User: The target is a heme-binding protein from a Gammaproteobacteria bacterium.

Target sequence: MKYKTGYLALIAALHLLFPMQFSYAQSMRPTLDSDAAQTIIEACKQKALENDWKMAIAIYDDRATLMAFLRMDGVKTGNVRIALLKAEAAASYGRPTKLWAERAEKNPAYLGLPAFPGFGGGEAIFTSDGTLLGGVGVSGSSDSNDAACAQAGILAAELQFQTN

Starting nanobody, numbered sequentially along the chain: QVQLQESGGGLVQAGGSLRLSCAVSGITVSTADMYWYRQAPGKQRELVAIILVGGETLYADSAKGRFTISRDNTKNTVYLQMDNLKPEDTAVYYCNAYYDDTNYWGQGTQVTVSS

Co-folded model of the target and the binder:
Amino acid sequence: MKYKTGYLALIAALHLLFPMQFSYAQSMRPTLDSDAAQTIIEACKQKALENDWKMAIAIYDDRATLMAFLRMDGVKTGNVRIALLKAEAAASYGRPTKLWAERAEKNPAYLGLPAFPGFGGGEAIFTSDGTLLGGVGVSGSSDSNDAACAQAGILAAELQFQTN
Amino acid sequence: QVQLQESGGGLVQAGGSLRLSCAVSGITVSTADMYWYRQAPGKQRELVAIILVGGETLYADSAKGRFTISRDNTKNTVYLQMDNLKPEDTAVYYCNAYYDDTNYWGQGTQVTVSS
Repeated sequence: MKYKTGYLALIAALHLLFPMQFSYAQSMRPTLDSDAAQTIIEACKQKALENDWKMAIAIYDDRATLMAFLRMDGVKTGNVRIALLKAEAAASYGRPTKLWAERAEKNPAYLGLPAFPGFGGGEAIFTSDGTLLGGVGVSGSSDSNDAACAQAGILAAELQFQTN
Repeated sequence: QVQLQESGGGLVQAGGSLRLSCAVSGITVSTADMYWYRQAPGKQRELVAIILVGGETLYADSAKGRFTISRDNTKNTVYLQMDNLKPEDTAVYYCNAYYDDTNYWGQGTQVTVSS
């Protein structure tokens, strides 16, 4: 049949002229590595030493799982757990924990969210192009000092805590 | 409406100084974390300095020891004092405020450092 042969040739020619685009069932993304986590901890520790702060410092990855932790000598036991909660919240929601403290003032129901400390001192970690890598949680001083320690760590790792 | 307006840029010789100002309206500067960024031609915008609500300051390595961020609550203004300027400091400098999950940006002020 003349149409059957011509039709098969047209279909084959179409496949040759328009290469099939493949999509993958998975995506590739950067992840936080342990060297970056250690850099963050060490820089926050040095900031704390310069200011006579005693800090608990927790690093979580983008799956909200602990990667690294430092308890500086003299930090109070309650601050250890708070640092862990701040890191988990920042990693889970991709936002500074200060935001939720501000929102909880207007609506206390925010305090009931999972992994939601109502305190500043948790900072999200991003690549330069805005990919979430995890979170830093710091506790041992005021909320602002805790955030300063976390941000100092992220800067030293050449990462971002803010996206544009 | 939150608005930021930078000023104080210009042409300066290497080793010189400039003071940038960021006039803020719509919020009180002491209630927001305030930032200076810069962007050189063909480069990504990079952080320069931070002043947090609590008054703590942070600097990028390229700025440490040469630049000082400060704020004046009576004028609702943030400053960047830039000393010992180098040609590599040539950029548009932007003031930024992070407030209520929103970034507010000024229009930028050009700083040009000649050798």

All structures and binding changes here are computational predictions, not measurements.

The first trial is Y35N. The binder's Y35, in CDR1, rests against target F161 and Q162. Is the variant predicted to bind less well than the starting design?

Advisor: Yes, less well, and the model finds no reliable way to dock it. Asparagine is probably too short and polar to replace a ring lying against F161. The starting design remains the current lead.

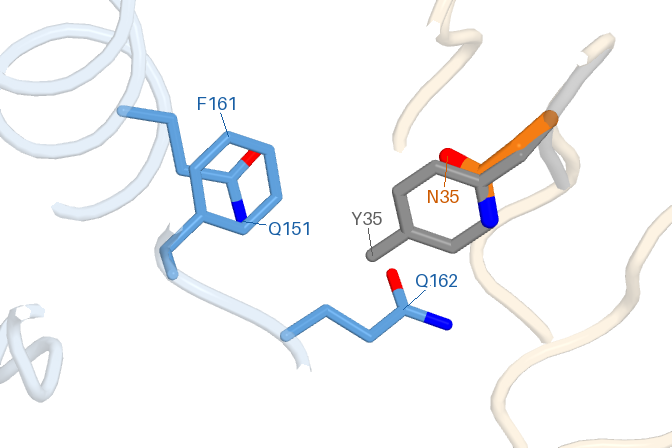
Y35N laid onto the earlier pose near target Q151, F161 and Q162, with the old side chain gray, the new one orange and target residues blue. The close-ups each come from a single predicted structure, whose polar contacts are dashed; the discussion ignores those that don't recur across predictions.

User: In CDR2, V53 grazes target K98 and S144, while L58 packs against target K47, A148, Q151 and A152. Before I order V53D+L58D, is it expected to hurt binding?

Advisor: No, it is predicted to help, and it becomes the current lead. D53 forms a salt bridge with K98 and a hydrogen bond to S144, while D58 trades the leucine's packing for a salt bridge with K47. Binder Y35 also gains a hydrogen bond to target Q151, and binder L47 and L52 pick up target F161 and A147, respectively. Pairing acids with lysines plausibly helps, but neither mutation can be credited alone.

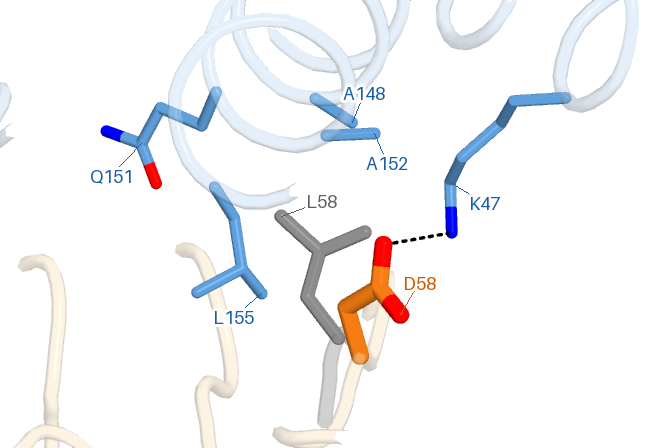
L58D beside target K47, A148, Q151, A152 and L155.

User: D101, in CDR3, lies against target R95 and L99 and makes a salt bridge with R95. Is D101K predicted to bind more strongly?

Advisor: No, it appears to bind more weakly, and is set aside. The nanobody adopts a different pose, in which K101 contacts target R29 and L132 and pairs with target D62. A positive charge facing R95 likely disfavors the original arrangement.

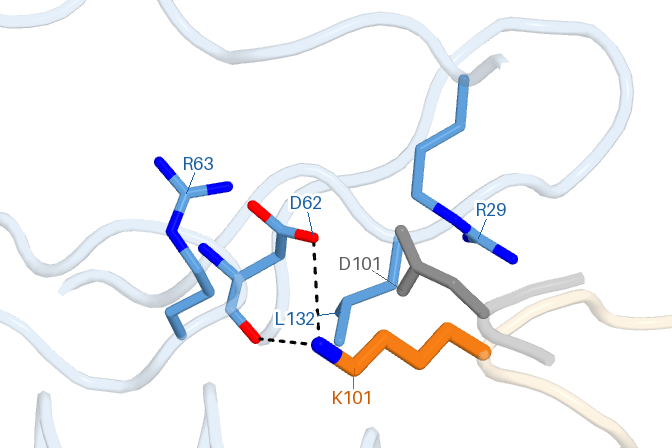
D101K near target R29, D62, R63 and L132, with the old binder laid onto the new pose.

User: Y35 now hydrogen-bonds to target Q151 as well as touching F161 and Q162. How would Y35I change the interaction?

Advisor: It is predicted to weaken it greatly, leaving no dependable pose. Isoleucine has neither the flat ring nor the hydroxyl, so hydrophobicity alone seems insufficient.

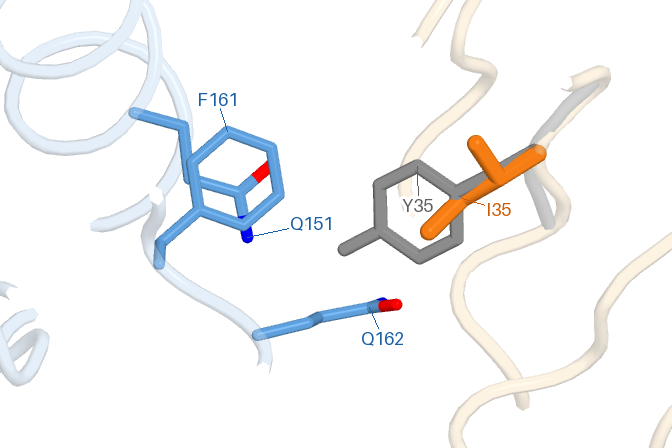
Y35I laid onto the earlier pose near target Q151, F161 and Q162.

User: The binder's D58 pairs with target K47. Would D58F count as affinity-maturing in the model?

Advisor: No, predicted affinity erodes sharply, and the docking becomes uncertain. Phenylalanine gives up the salt bridge and may be too bulky against the target helix carrying A148 and A152.

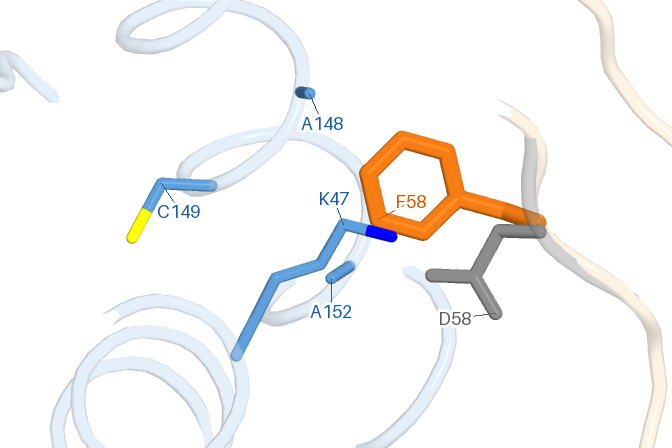
D58F laid onto the earlier pose near target K47, A148, C149 and A152.

User: T31, in CDR1, only brushes target K98 and E102, while D53 bonds with K98 and S144. Is T31S+D53V predicted to bind less well than the current lead?

Advisor: Yes, far less well, with no trustworthy pose. Valine cannot make the aspartate's polar contacts, which may matter, but T31S could contribute too. Neither is kept.

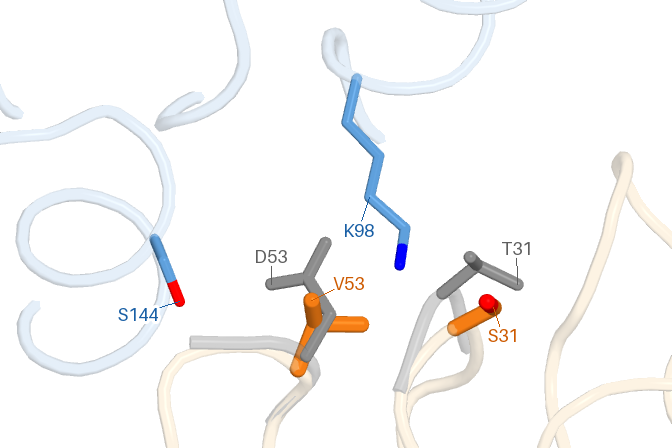
D53V and T31S with target K98 and S144.

User: The binder's Y99, in CDR3, has no persistent contact with the target. Before Y99V goes on the order sheet, is it expected to hurt binding?

Advisor: No, it is predicted to help a great deal, and it joins the current lead. V99 makes no lasting contact either, so the contacts don't explain the gain. One possibility is that a β-branched residue steadies the loop that presents binder Y98 and D101.

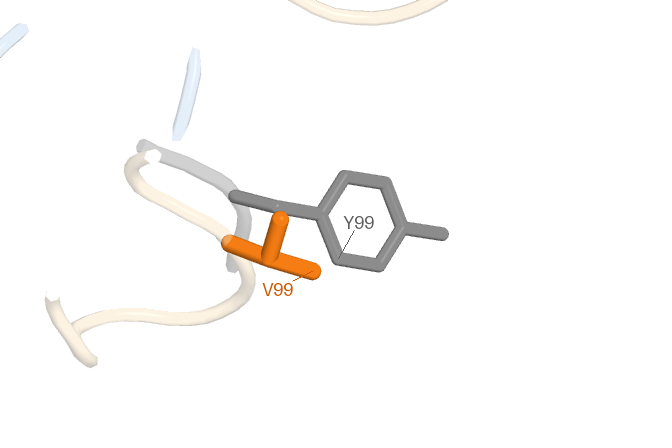
Y99V, with no target residue close enough to be drawn.

User: D101 still sits against target L99 and pairs with R95. Is D101Y predicted to bind more strongly?

Advisor: No, it appears to bind much more weakly, and the model cannot place it with confidence. Tyrosine removes the charge that complements R95 and may crowd the site. D101 stays.

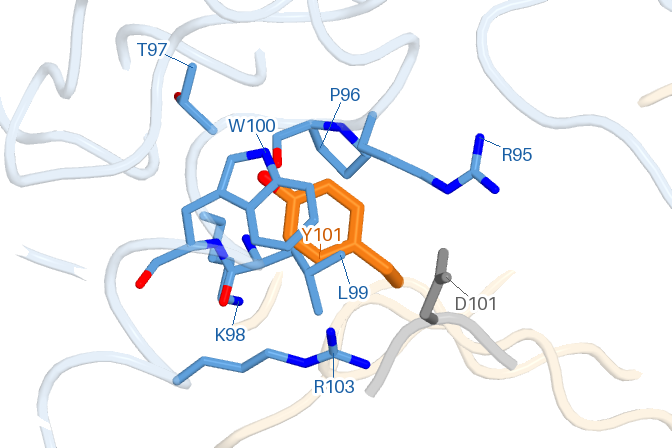
D101Y laid onto the earlier pose near target R95, L99, R103 and their neighbors.

User: Y35 contacts target Q151, F161 and Q162, and D53 contacts target K98 and S144. How would Y35F+D53E change the interaction?

Advisor: It would weaken it considerably in the prediction, with no settled pose. Phenylalanine lacks the hydroxyl that bonds to Q151, and glutamate carries its charge one carbon farther out. Either or both could be responsible, and both are dropped.

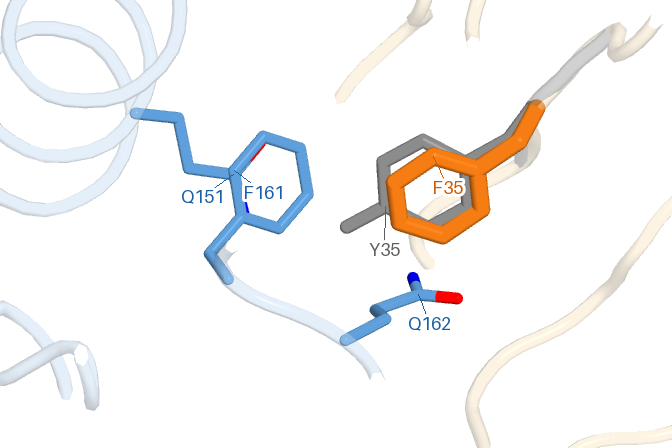
Y35F laid onto the earlier pose near target Q151, F161 and Q162.

User: The binder's Y98, in CDR3, packs against target P96. Would Y98V be predicted to mature affinity?

Advisor: No, computed affinity falls steeply. V98 loses P96 and only skims target Q162, and a hydrogen bond gained between binder N96 and Q162 does not compensate. Aromatic rings stack well on proline, and valine probably cannot reach it. Y98 stays.

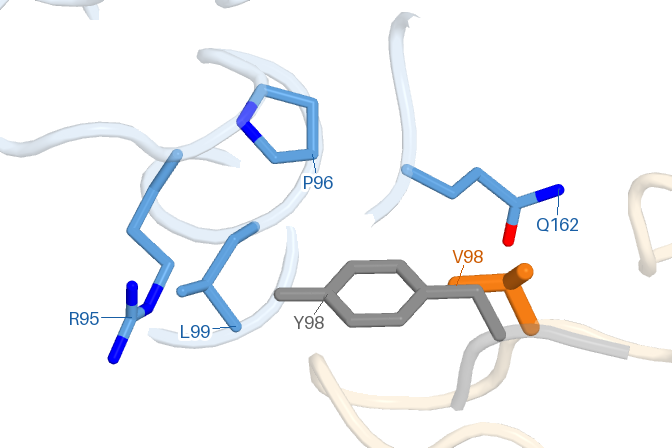
Y98V near target R95, P96, L99 and Q162.

User: Take D101 again, with its contacts to target R95 and L99. Is D101P predicted to bind less well than the current lead?

Advisor: Yes, far less well, and no convincing complex emerges. Proline cannot form the salt bridge, and its constrained backbone may also distort CDR3.

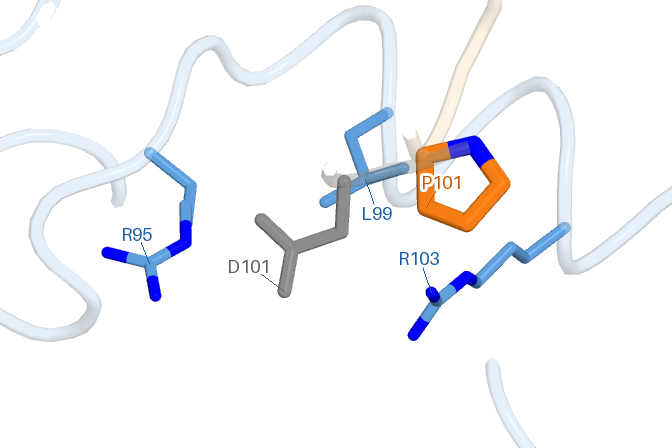
D101P laid onto the earlier pose near target R95, L99 and R103.

User: D58R replaces the acid paired with target K47. Before I order it, should I expect it to hurt binding?

Advisor: Yes, predicted binding suffers badly, and the pose is unresolved. Arginine would put a long, positive side chain beside the lysine. Together with D58F, this suggests the position suits something compact and acidic, so D58 stays.

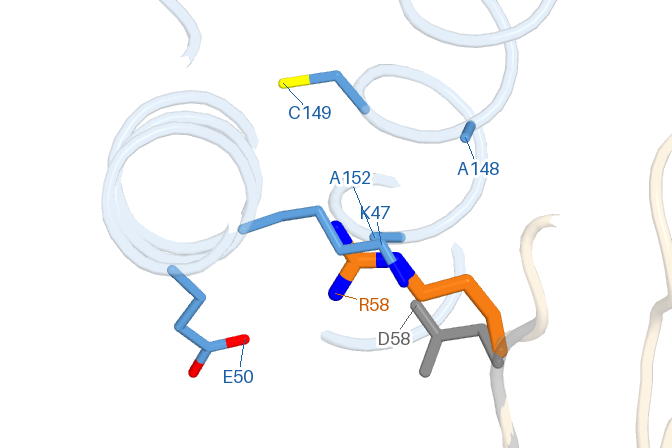
D58R laid onto the earlier pose near target K47, E50, A148, C149 and A152.

User: Y98E replaces the binder ring that rests on target P96. Is it predicted to bind more strongly?

Advisor: No, it appears much weaker, with no reliable docking. Although target R95 is nearby, an acid seems a poor substitute for a ring on proline. As with valine, the lost stacking is the likely cost.

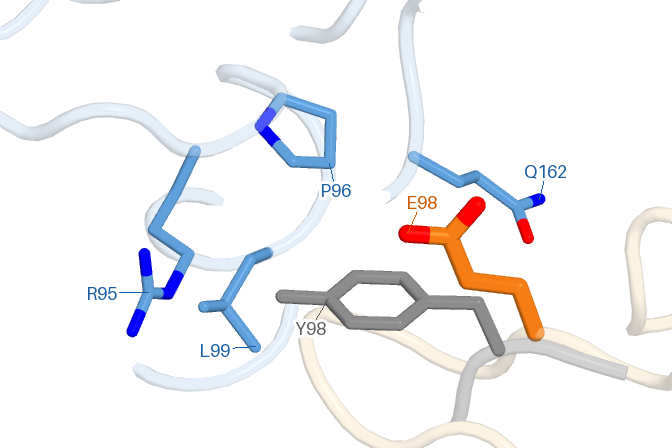
Y98E laid onto the earlier pose near target R95, P96, L99 and Q162.

User: E56, in CDR2, packs against target K47, W53 and A148 and forms a salt bridge with K47. How would E56W change the interaction?

Advisor: It is predicted to weaken it greatly. W56 touches target N51, W53, N145 and A148 and hydrogen-bonds to N145, but loses K47. Binder T57 also loses its backbone hydrogen bond to K47, binder L52 leaves target Q151, and binder Q44 loses its bond to target S128. The large ring probably shifts the binder as well as removing the charge pair. E56 stays.

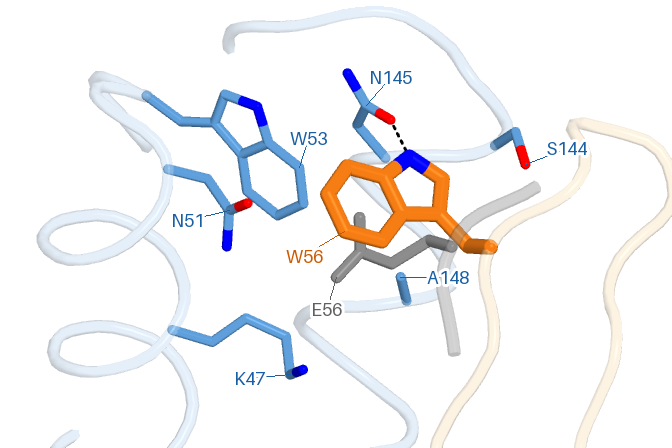
E56W among target K47, N51, W53, S144, N145 and A148.

User: Would E56Y, at that same spot against target K47, W53 and A148, be expected to mature affinity?

Advisor: No, modelled affinity erodes, though less than with tryptophan. Y56 keeps all three packing partners, but a hydrogen bond to K47 replaces the salt bridge. Binder N96 gains a bond to target Q162, while binder L47 and I50 leave target F161 and binder L52 leaves target A147. Both aromatic variants suggest that the negative charge matters, so the current lead stands.

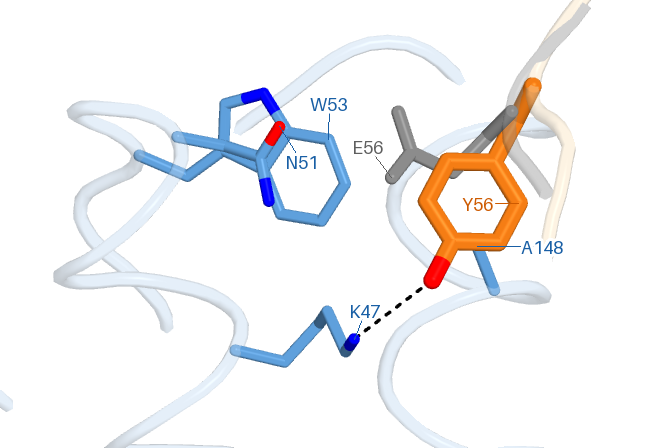
E56Y among target K47, N51, W53 and A148.

User: Y35R replaces the tyrosine that bonds to target Q151 and lies against F161 and Q162. Is it predicted to bind less well than the current lead?

Advisor: Yes, much less well, without a credible pose. Arginine has reach and can donate hydrogen bonds, but a flexible, charged chain probably fits poorly against F161. Y35 stays.

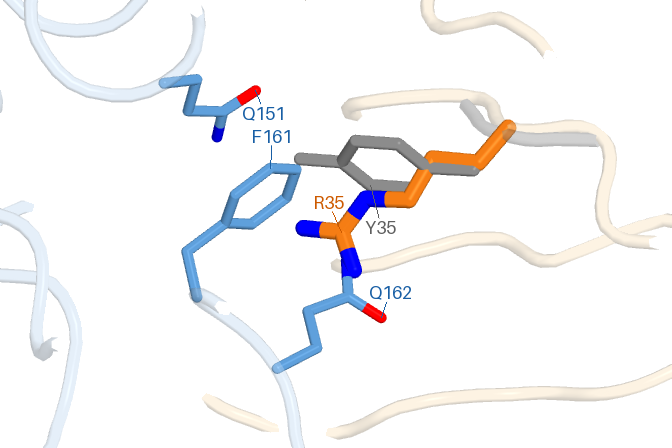
Y35R laid onto the earlier pose near target Q151, F161 and Q162.

User: The binder's D53 has a salt bridge with target K98 and a hydrogen bond to S144. Before I order D53S, is it expected to hurt binding?

Advisor: No, it is predicted to help, and it enters the current lead. S53 makes only glancing contact with K98 and S144, and binder Q44 loses its bond to target S128, so the contacts don't account for the improvement. Perhaps a small, neutral polar residue is easier to accommodate, with binder D33 available to pair with K98. The salt bridge from position 53 appears dispensable.

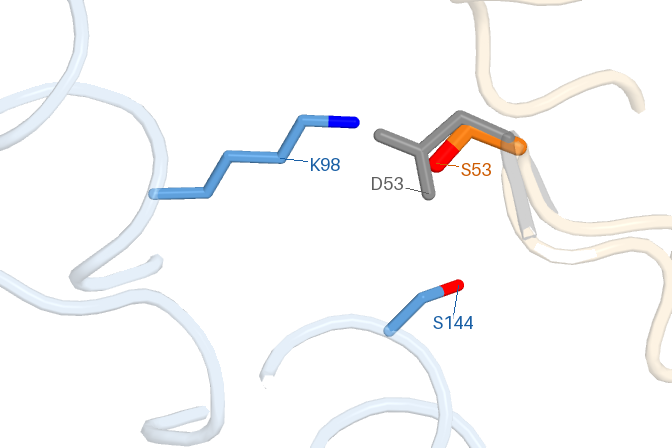
D53S beside target K98 and S144.

User: D101Q puts an amide in place of the acid that touches target L99 and pairs with R95. Is it predicted to bind more strongly?

Advisor: No, it appears to bind far more weakly. Q101 packs against R95 and hydrogen-bonds to target R95 and R103, and binder Y98 gains contact with target L99. However, the R95 salt bridge is gone, as is one between binder D100 and R103. Neutral hydrogen bonds seem unable to replace these charge pairs, so D101 stays.

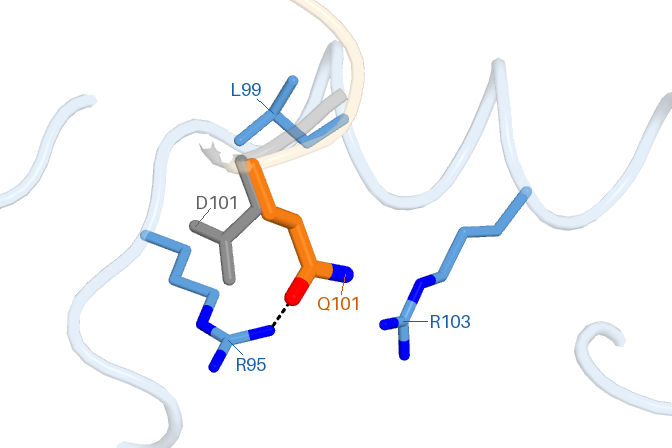
D101Q near target R95, L99 and R103.

User: Which design comes out best overall?

Advisor: It is the starting nanobody with V53S+L58D+Y99V, which has a confidently modelled interface and is predicted to bind far better than the start.

Final sequence: QVQLQESGGGLVQAGGSLRLSCAVSGITVSTADMYWYRQAPGKQRELVAIILSGGETDYADSAKGRFTISRDNTKNTVYLQMDNLKPEDTAVYYCNAYVDDTNYWGQGTQVTVSS

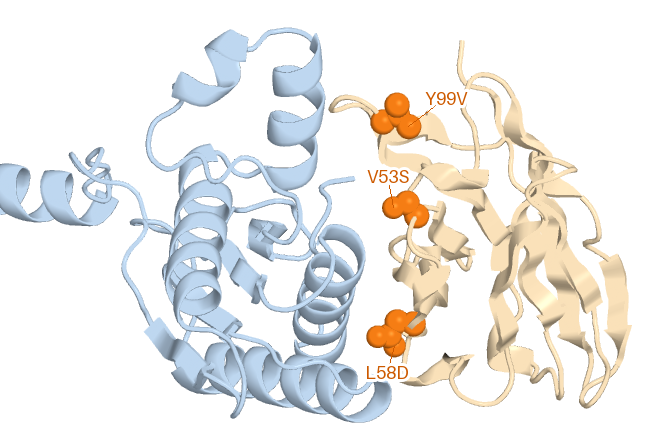
The whole final complex, with the target pale blue, the binder pale orange and side chains that differ from the start as orange spheres.

User: What does this target want from a binder?

Advisor: The predictions favor acids facing its basic residues. Binder E56 and D58 pair with target K47, D101 with R95, D100 with R103, and D33 with K98. Every replacement tried for E56, D58 or D101 lowers predicted binding, while D33 and D100 are untested.

They also favor two tyrosines: binder Y35, which packs against target F161 and hydrogen-bonds to Q151, and binder Y98, which rests on target P96. Binder L47, I50 and L52, also untested, add hydrophobic contact across target A147, A148, L155 and F161. Serine is preferred over aspartate at binder position 53, and valine over tyrosine at 99, though contacts explain neither preference.

The changes to avoid, by these predictions, are positive charges at binder positions 58 and 101, aromatic rings at 56, 58 and 101, proline or a neutral amide at 101, and loss of the ring at 35 or 98.